What land-plant ribosomal protein L18 asks of a nanobody

The surface to picture lies on ribosomal protein L18 from land plants: the end of a helix, the loop that follows it, a stretch around a nearby strand, and the protein's own C-terminal tail. It mixes greasy patches with charged ones, and a nanobody covers it. The sequence used may be just one domain of L18.

The target, L18: MLRRSAEFAPVCFHSNHSPMTRVTKYLKPYVLKMFFSNKYVSAQVVHSPTSTTVIAASSQEKLLRGELPNTADVAAAAKIGQILAERLKLKEIPAVAFELERGERYHGKRKALVDSLRESGVKLI

The starting nanobody: QVQLQESGGGLVQAGGSLRLSCAASGTIYDLLIMGWYRQAPGKEREFVAAILDNGRAWYADSVKGRFTISRDNAKNTVYLQMNSLKPEDTAVYYCAVNASEEGSEEYYEYWGQGTQVTVSS

Backbone model:
């Protein structure tokens, strides 16, 4: 009887070797891209078939710059996720995909933005 | 588990039409995206069309205007209406879905076995 979770195999194995099928790029027309600088947080959603940005949000936007005490921290990232979710909902895009680039980790600002997006009702595929 | 069953492939003359069907069954919680891919001999598998559970669809440029994807959410079934078929459309057509199973927050890909479409000159 095996009771392992994804958390239970840290050193031995990545979950991407699971017998379950994985999310495929073939079914990922909307891709989230995030950018974090010392000054700003931004994100965009690209429609891959046309290589066009369909939604974007940035802490550089005039209204957000006035609302955010810090435009580059974890709280700013979470706010950008929330705003992005609102804009995605208006365009009736229910889900986005993202992949960690080489050297990227799922923590900090990236985690805050993505978690905020998920909590706002956008499915992560 | 989620299983996919394709049907509707066959042999057709150039300019003709075919309608592919793919029914999904099993422990499905959220059948979010259903789609079609194809693979011709000696070529890489390529995207054809996909459709969200809300009906929004997108197509490869090579099939726009000739192919129409649709789905029946009550039957967990996706369709591909292929019109004005060309010999270049000859391929094995695969149903694929992005879905979550009961009790999971994760989405996975599931693939059918494929159905042959042959368009003769």

Residues are numbered sequentially along each chain. At the start, the nanobody's first loop (CDR1) sets D30 in a salt bridge with target K123, L32 against I125 and I33 against L27. From the second loop (CDR2), L52 rests on P94, W58 on P29, and D53 also pairs with K123, while N54 and R56 hydrogen-bond to the target's backbone around E92. From the third loop (CDR3), Y107 covers I125, Y108 meets M20, and E109 lies along R22, V23 and T24. Framework residue Y37 adds contact with Y26 and L27.

Structures and outcomes here are computed, not measured: each effect reported rests on how a structure prediction model scores the interface. Whether any of these nanobodies really binds is unknown. Each candidate is compared with the incumbent, the best design so far.

Could you say whether Y107D, in CDR3, is a favourable change for binding L18? No, it is predicted to be strongly unfavourable, and the incumbent stays. Y107 lies against target I125, and with D107 the model no longer places the complex reliably. A likely reason is that a small, charged side chain is a poor partner for greasy I125.

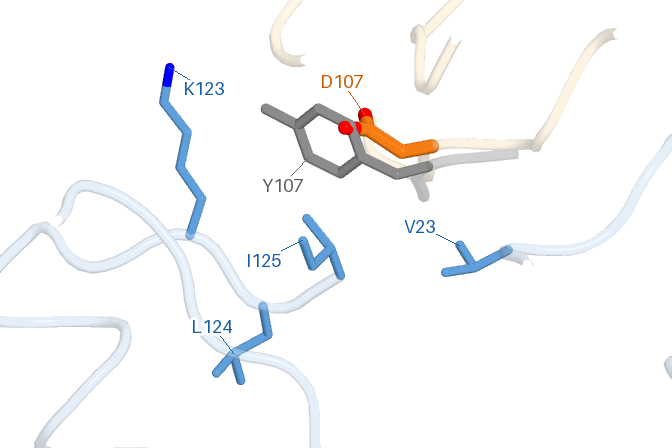
Close-up of Y107D laid onto the earlier design's pose, with the old side chain gray, the new one orange, and target residues V23, K123, L124 and I125 blue. These views use one predicted model apiece and draw its polar contacts as dashes; the text counts only contacts that most of the models share.

Now tell me what R56Y, in CDR2, does to affinity for the target. It lowers it, the model predicts, so R56 is kept. That arginine hydrogen-bonds to the backbone of target K91 and E92 and lies against E92. Y56 gives no dependable pose; perhaps losing a positive charge beside acidic E92 matters.

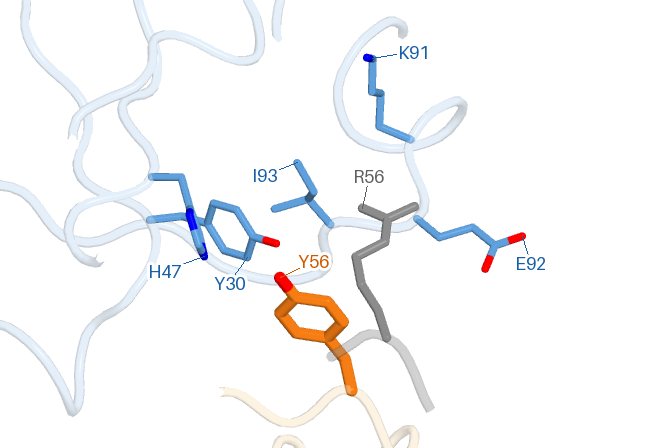
Close-up of R56Y, with target residues Y30, H47, K91, E92 and I93.

With Y107M, is binding tightened or loosened? Loosened, by the model's reckoning, and the incumbent keeps its tyrosine. Methionine is apolar, as I125 is, yet no trustworthy placement emerges for it. Greasiness alone seems not to be enough here; the tyrosine's aromatic ring may be part of what suits the spot.

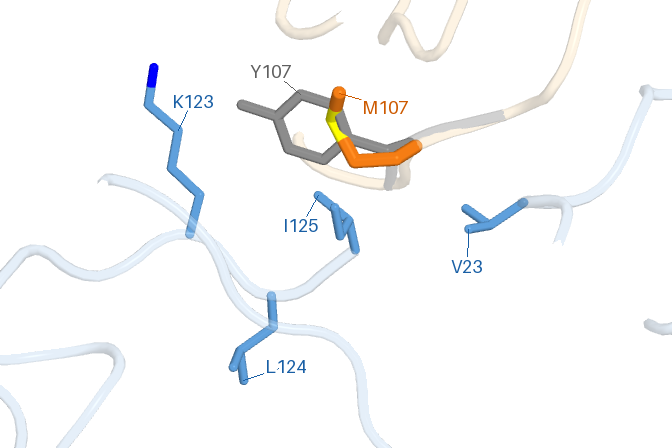
Close-up of Y107M laid onto the earlier design's pose, with target residues V23, K123, L124 and I125.

Is binding gained or reduced with W58M, Y107R and E109N together? Reduced, and by a large predicted margin, so none of the three is carried forward. They replace W58 on target P29, Y107 on I125, and E109, which touches R22, V23 and T24 and hydrogen-bonds to T24. The new interface can't be read with confidence, and the blame can't be divided among the substitutions.

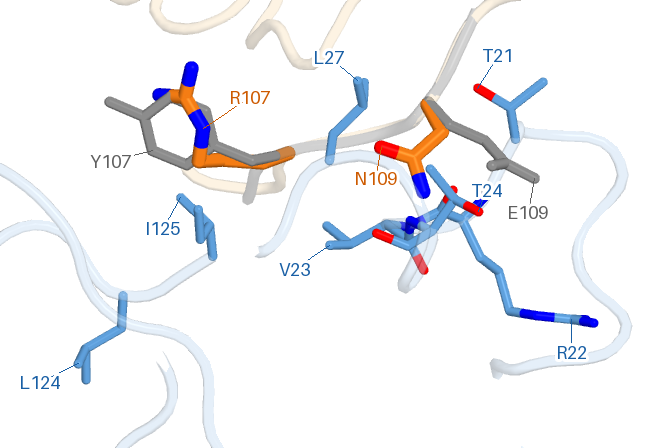
Close-up of E109N and Y107R laid onto the earlier design's pose, with target residues T21, R22, V23, T24, L27, L124 and I125.

True or false: compared with the incumbent, N98F changes binding very little? False; binding is predicted to deteriorate badly, and N98 remains. This CDR3 asparagine only grazes target V23, L27 and I125. F98 yields no pose worth trusting. Phenylalanine is much bulkier, so crowding is a plausible cause, though the contacts can't confirm it.

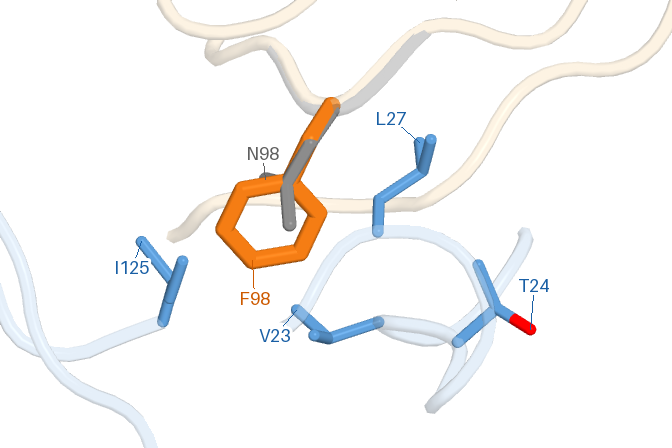
Close-up of N98F laid onto the earlier design's pose, with target residues V23, T24, L27 and I125.

Is L52V, in CDR2, a favourable change for binding L18? No, it is predicted to be unfavourable, and the incumbent is unchanged. L52 rests on target P94. Valine is also apolar but smaller, so it may reach the proline less well; the model's uncertain placement of V52 leaves that open.

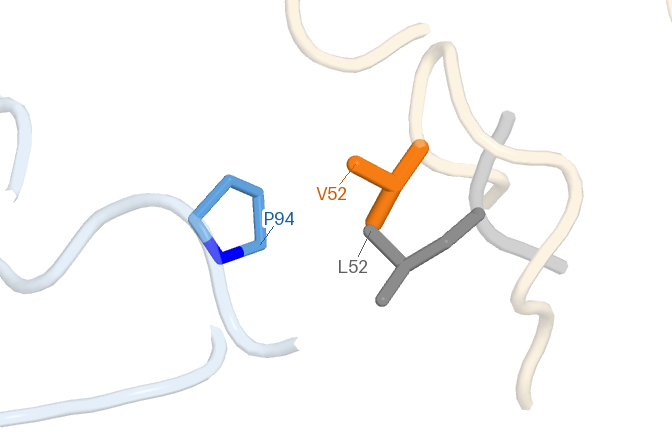
Close-up of L52V, with target residue P94.

What do N98G, E101G and Y110L, all in CDR3, do to affinity when made together? They lower it, according to the prediction, and all three are set aside. N98, E101 and Y110 make only light contact to begin with. In the new pose L110 reaches target F8, G98 just grazes L27, and G101 touches nothing steadily. The binder shifts: A96 and Y107 gain contacts at L27 and K28, but L52 leaves P94, R56 leaves E92, and D53 loses its salt bridge with K123. Those losses probably outweigh the gains, though no single substitution can be held responsible.

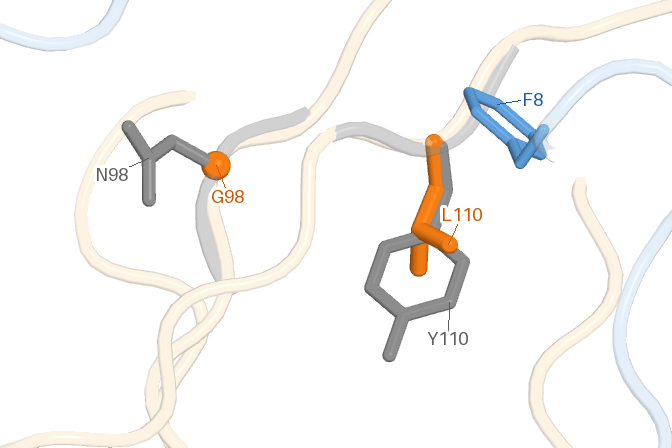
Close-up of Y110L and N98G, the old binder laid onto the new pose, with target residue F8.

With E109F, in CDR3, is binding tightened or loosened? Tightened, the model predicts, and this candidate becomes the incumbent. E109 lies along target R22, V23 and T24, with a hydrogen bond to T24. F109 gives that up and settles on L27 as the pose shifts, and R56 loses its contact with E92. An apolar aromatic ring is a natural match for a leucine, which may be why the trade pays.

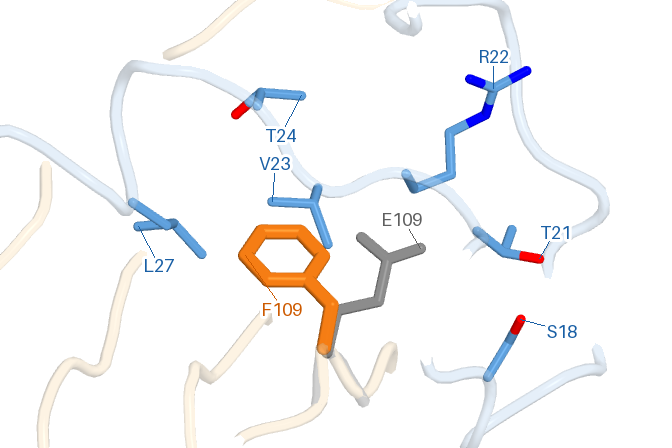
Close-up of E109F, the old binder laid onto the new pose, with target residues S18, T21, R22, V23, T24 and L27.

Is binding gained or reduced with L32A, in CDR1? Neither; it is predicted to be about the same, and the incumbent keeps L32. The leucine lies on target I125, whereas the much smaller A32 only skims K123 and I125. A slight shift brings D30 against K123 and Y107 against L124, which may make up for what the alanine gives away.

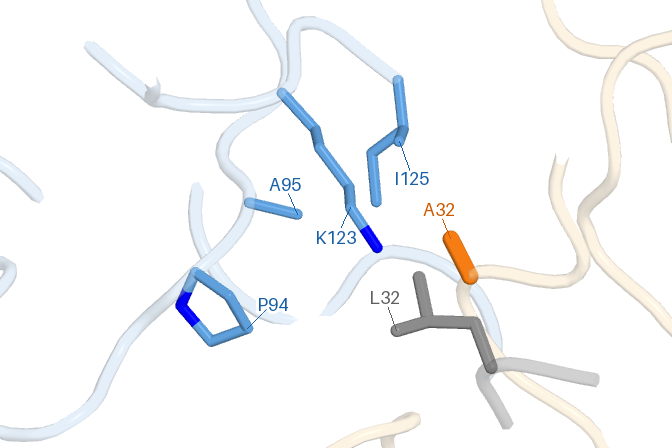
Close-up of L32A, with target residues P94, A95, K123 and I125.

True or false: W58M, F109N and Y110Q together change binding very little? False; binding is predicted to worsen, and the incumbent stands. W58 now hydrogen-bonds to the backbone of target Y26 and covers P29 and P49; M58 keeps only P29. N109 still touches L27, and position 110 has no steady contact before or after. I33, A96 and W111 pick up contacts, but N98 loses its hydrogen bond to the backbone of L27. The reduced contact at position 58 may contribute, though the three changes can't be separated.

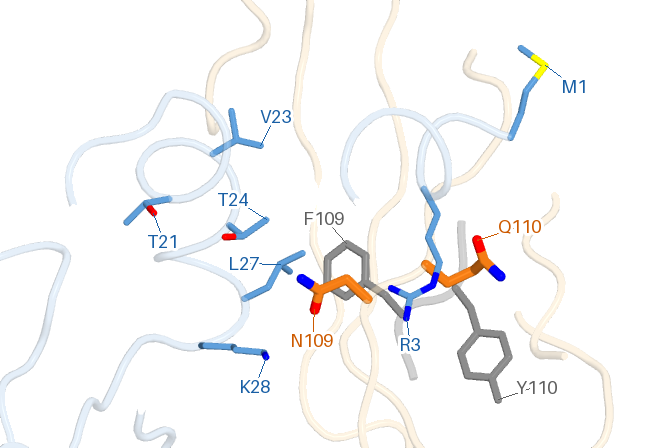
Close-up of F109N and Y110Q, with target residues M1, R3, T21, V23, T24, L27 and K28.

Would L32F be a favourable change for binding the target? No, it is predicted to be strongly unfavourable, so L32 stays. The leucine lies against target I125, and the model finds no reliable arrangement for F32. Phenylalanine is just as greasy but larger, so size is the likelier problem.

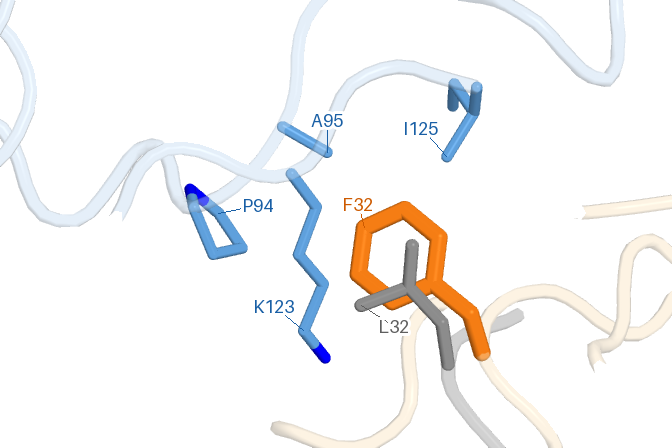
Close-up of L32F, with target residues P94, A95, K123 and I125.

What does Y108A, in CDR3, do to affinity? It raises it, in the model's prediction, and the alanine is carried forward in a new incumbent. Y108 met target M20 in the starting design but has had no steady contact since F109 arrived, and A108 has none either. The one listed gain is W111 reaching V23 as the pose shifts. That is thin evidence, and the contacts don't fully explain the improvement.

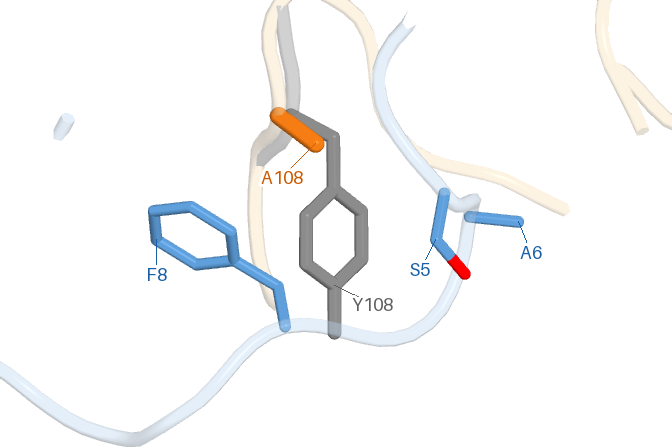
Close-up of Y108A, the old binder laid onto the new pose, with target residues S5, A6 and F8.

With E106P, also in CDR3, is binding tightened or loosened? Seemingly neither, by prediction, and the incumbent keeps E106. Neither the glutamate nor the proline holds the target steadily. Its neighbour E105 does gain a salt bridge with target R118, a sensible pairing of opposite charges, but on its own this brings no predicted benefit.

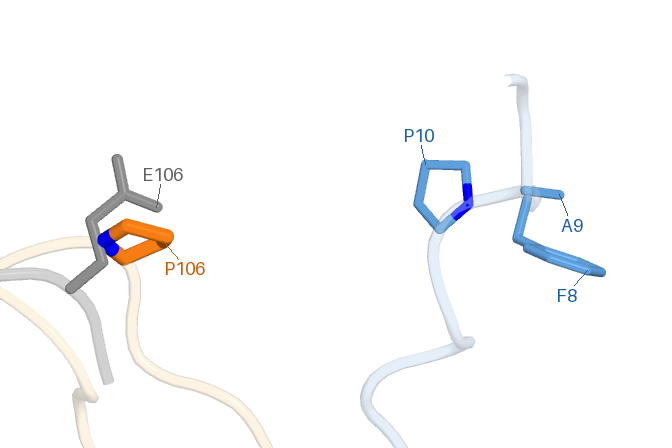
Close-up of E106P, with target residues F8, A9 and P10.

Is binding gained or reduced with R56E? Neither; the prediction is essentially unchanged, and R56 stays for now. In the incumbent, R56 hydrogen-bonds to target Y30 and to the backbone of K91. E56 hydrogen-bonds to Y30 and H47 and lies on Y30. Meanwhile N54 loses its hydrogen bond to the backbone of E92 and W111 loses M20, so gains and losses may roughly cancel.

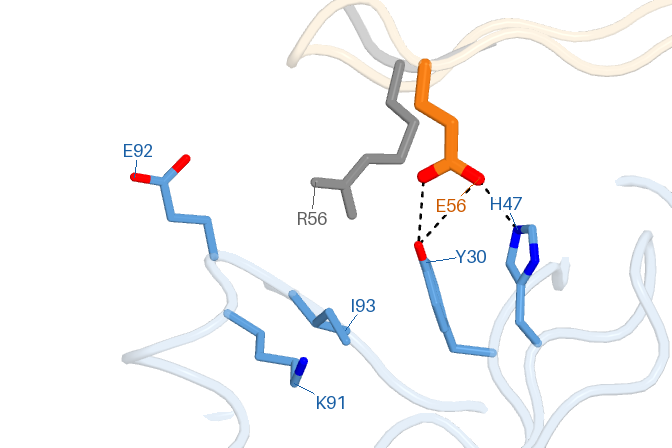
Close-up of R56E, with target residues Y30, H47, K91, E92 and I93.

True or false: N54M, A108V and Y110I together leave binding nearly as it was? False; it is predicted to deteriorate sharply, and all three are dropped. N54 hydrogen-bonds to the backbone of target E92; M54 can only lie against that residue, while R56 takes up a hydrogen bond there. Positions 108 and 110 touch nothing steadily in either version. Losing a polar side chain at 54 may hurt, but the trio hides each member's share.

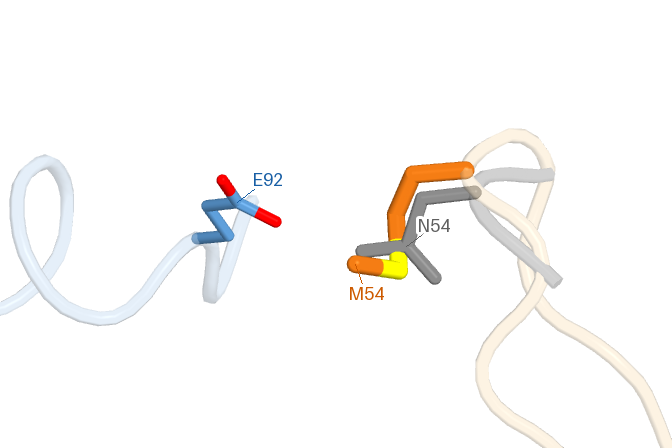
Close-up of N54M, with target residue E92.

Are I33V, R56E and E106P, made together, favourable for binding L18? Yes, they are predicted to be favourable, and all three enter the incumbent. V33 stays on target L27, as I33 did. E56 again hydrogen-bonds to Y30 and H47, and E105 again pairs with R118. R56E and E106P were each neutral alone, so the benefit may come from I33V or from the combination; I33V has no test of its own to settle it.

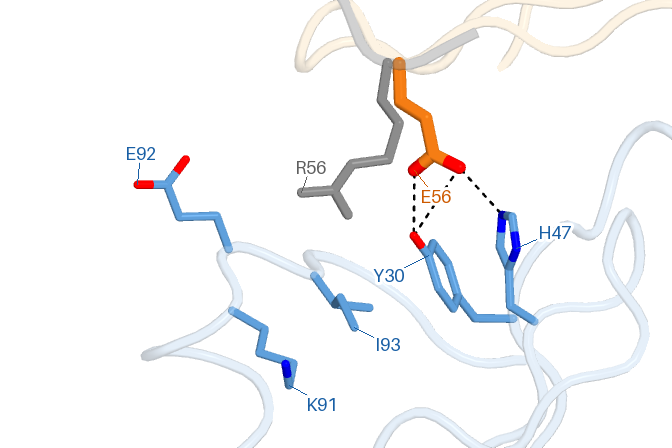
Close-up of R56E, with target residues Y30, H47, K91, E92 and I93.

What does L32I do to affinity for the target? It raises it, the model predicts, and I32 joins the incumbent. Leucine and isoleucine both lie on target A95 and I125, and Y107 additionally reaches L124. The two side chains are equally greasy and alike in size, so a subtle difference in shape may be what helps.

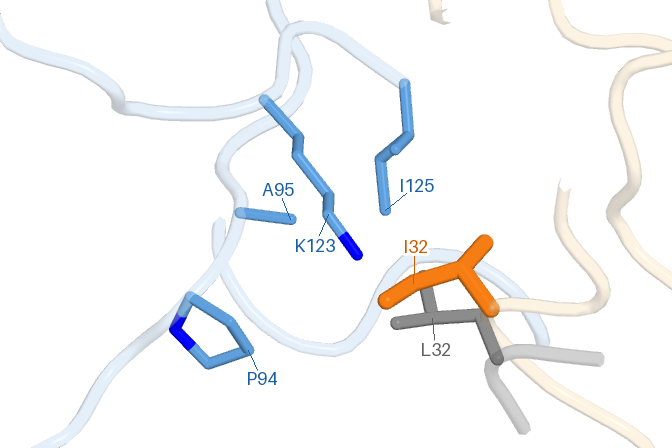
Close-up of L32I, with target residues P94, A95, K123 and I125.

That last candidate is the overall best, predicted to be far better than the starting design. It carries L32I, I33V, R56E, E106P, Y108A and E109F.

The final nanobody: QVQLQESGGGLVQAGGSLRLSCAASGTIYDLIVMGWYRQAPGKEREFVAAILDNGEAWYADSVKGRFTISRDNAKNTVYLQMNSLKPEDTAVYYCAVNASEEGSEPYAFYWGQGTQVTVSS

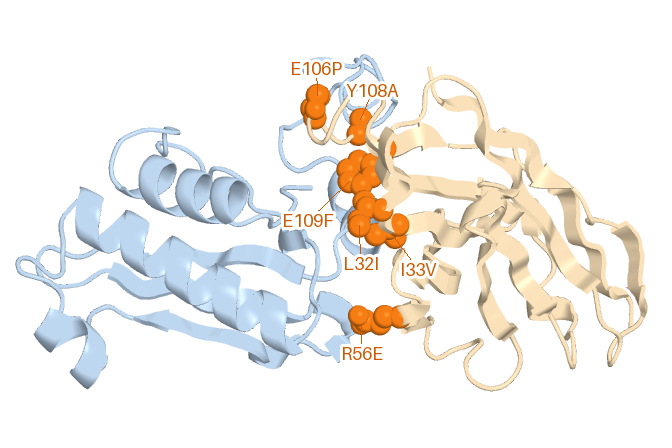
The whole final complex, with the target pale blue, the binder pale orange, and the side chains that differ from the start shown as orange spheres.

So what do the predictions favor in a binder for this surface? At the target's tail, they favor a mid-sized, branched apolar residue at position 32: isoleucine beats leucine, alanine roughly matches leucine, and phenylalanine fails. Beside it, Y107 is best left alone, since aspartate and methionine each do worse there and arginine appears only in a losing trio. D30 and D53 supply negative charge for K123, though neither is tested directly.

Around L27, the favored partners are apolar: F109 in place of glutamate, with V33 alongside. N98 hydrogen-bonds to the backbone of L27, and bulky phenylalanine is a poor replacement for it. At the prolines, L52 suits P94 better than valine does, and W58 covers P29 and P49; methionine at 58 appears only in losing combinations, so the case for tryptophan is suggestive.

Near Y30, H47 and E92, position 56 wants a side chain that can hydrogen-bond. Glutamate is acceptable there and sits in the best design, while tyrosine did worse in the starting one. Keeping N54 polar looks prudent, though its only test came in company. E105 offers a charge partner for R118. Position 108 makes no steady contact in the later designs, and small alanine is favored there over tyrosine.

The things to avoid, then, are charge against the greasy tail, extra bulk at positions 32 and 98, and trimming the apolar side chain that rests on P94.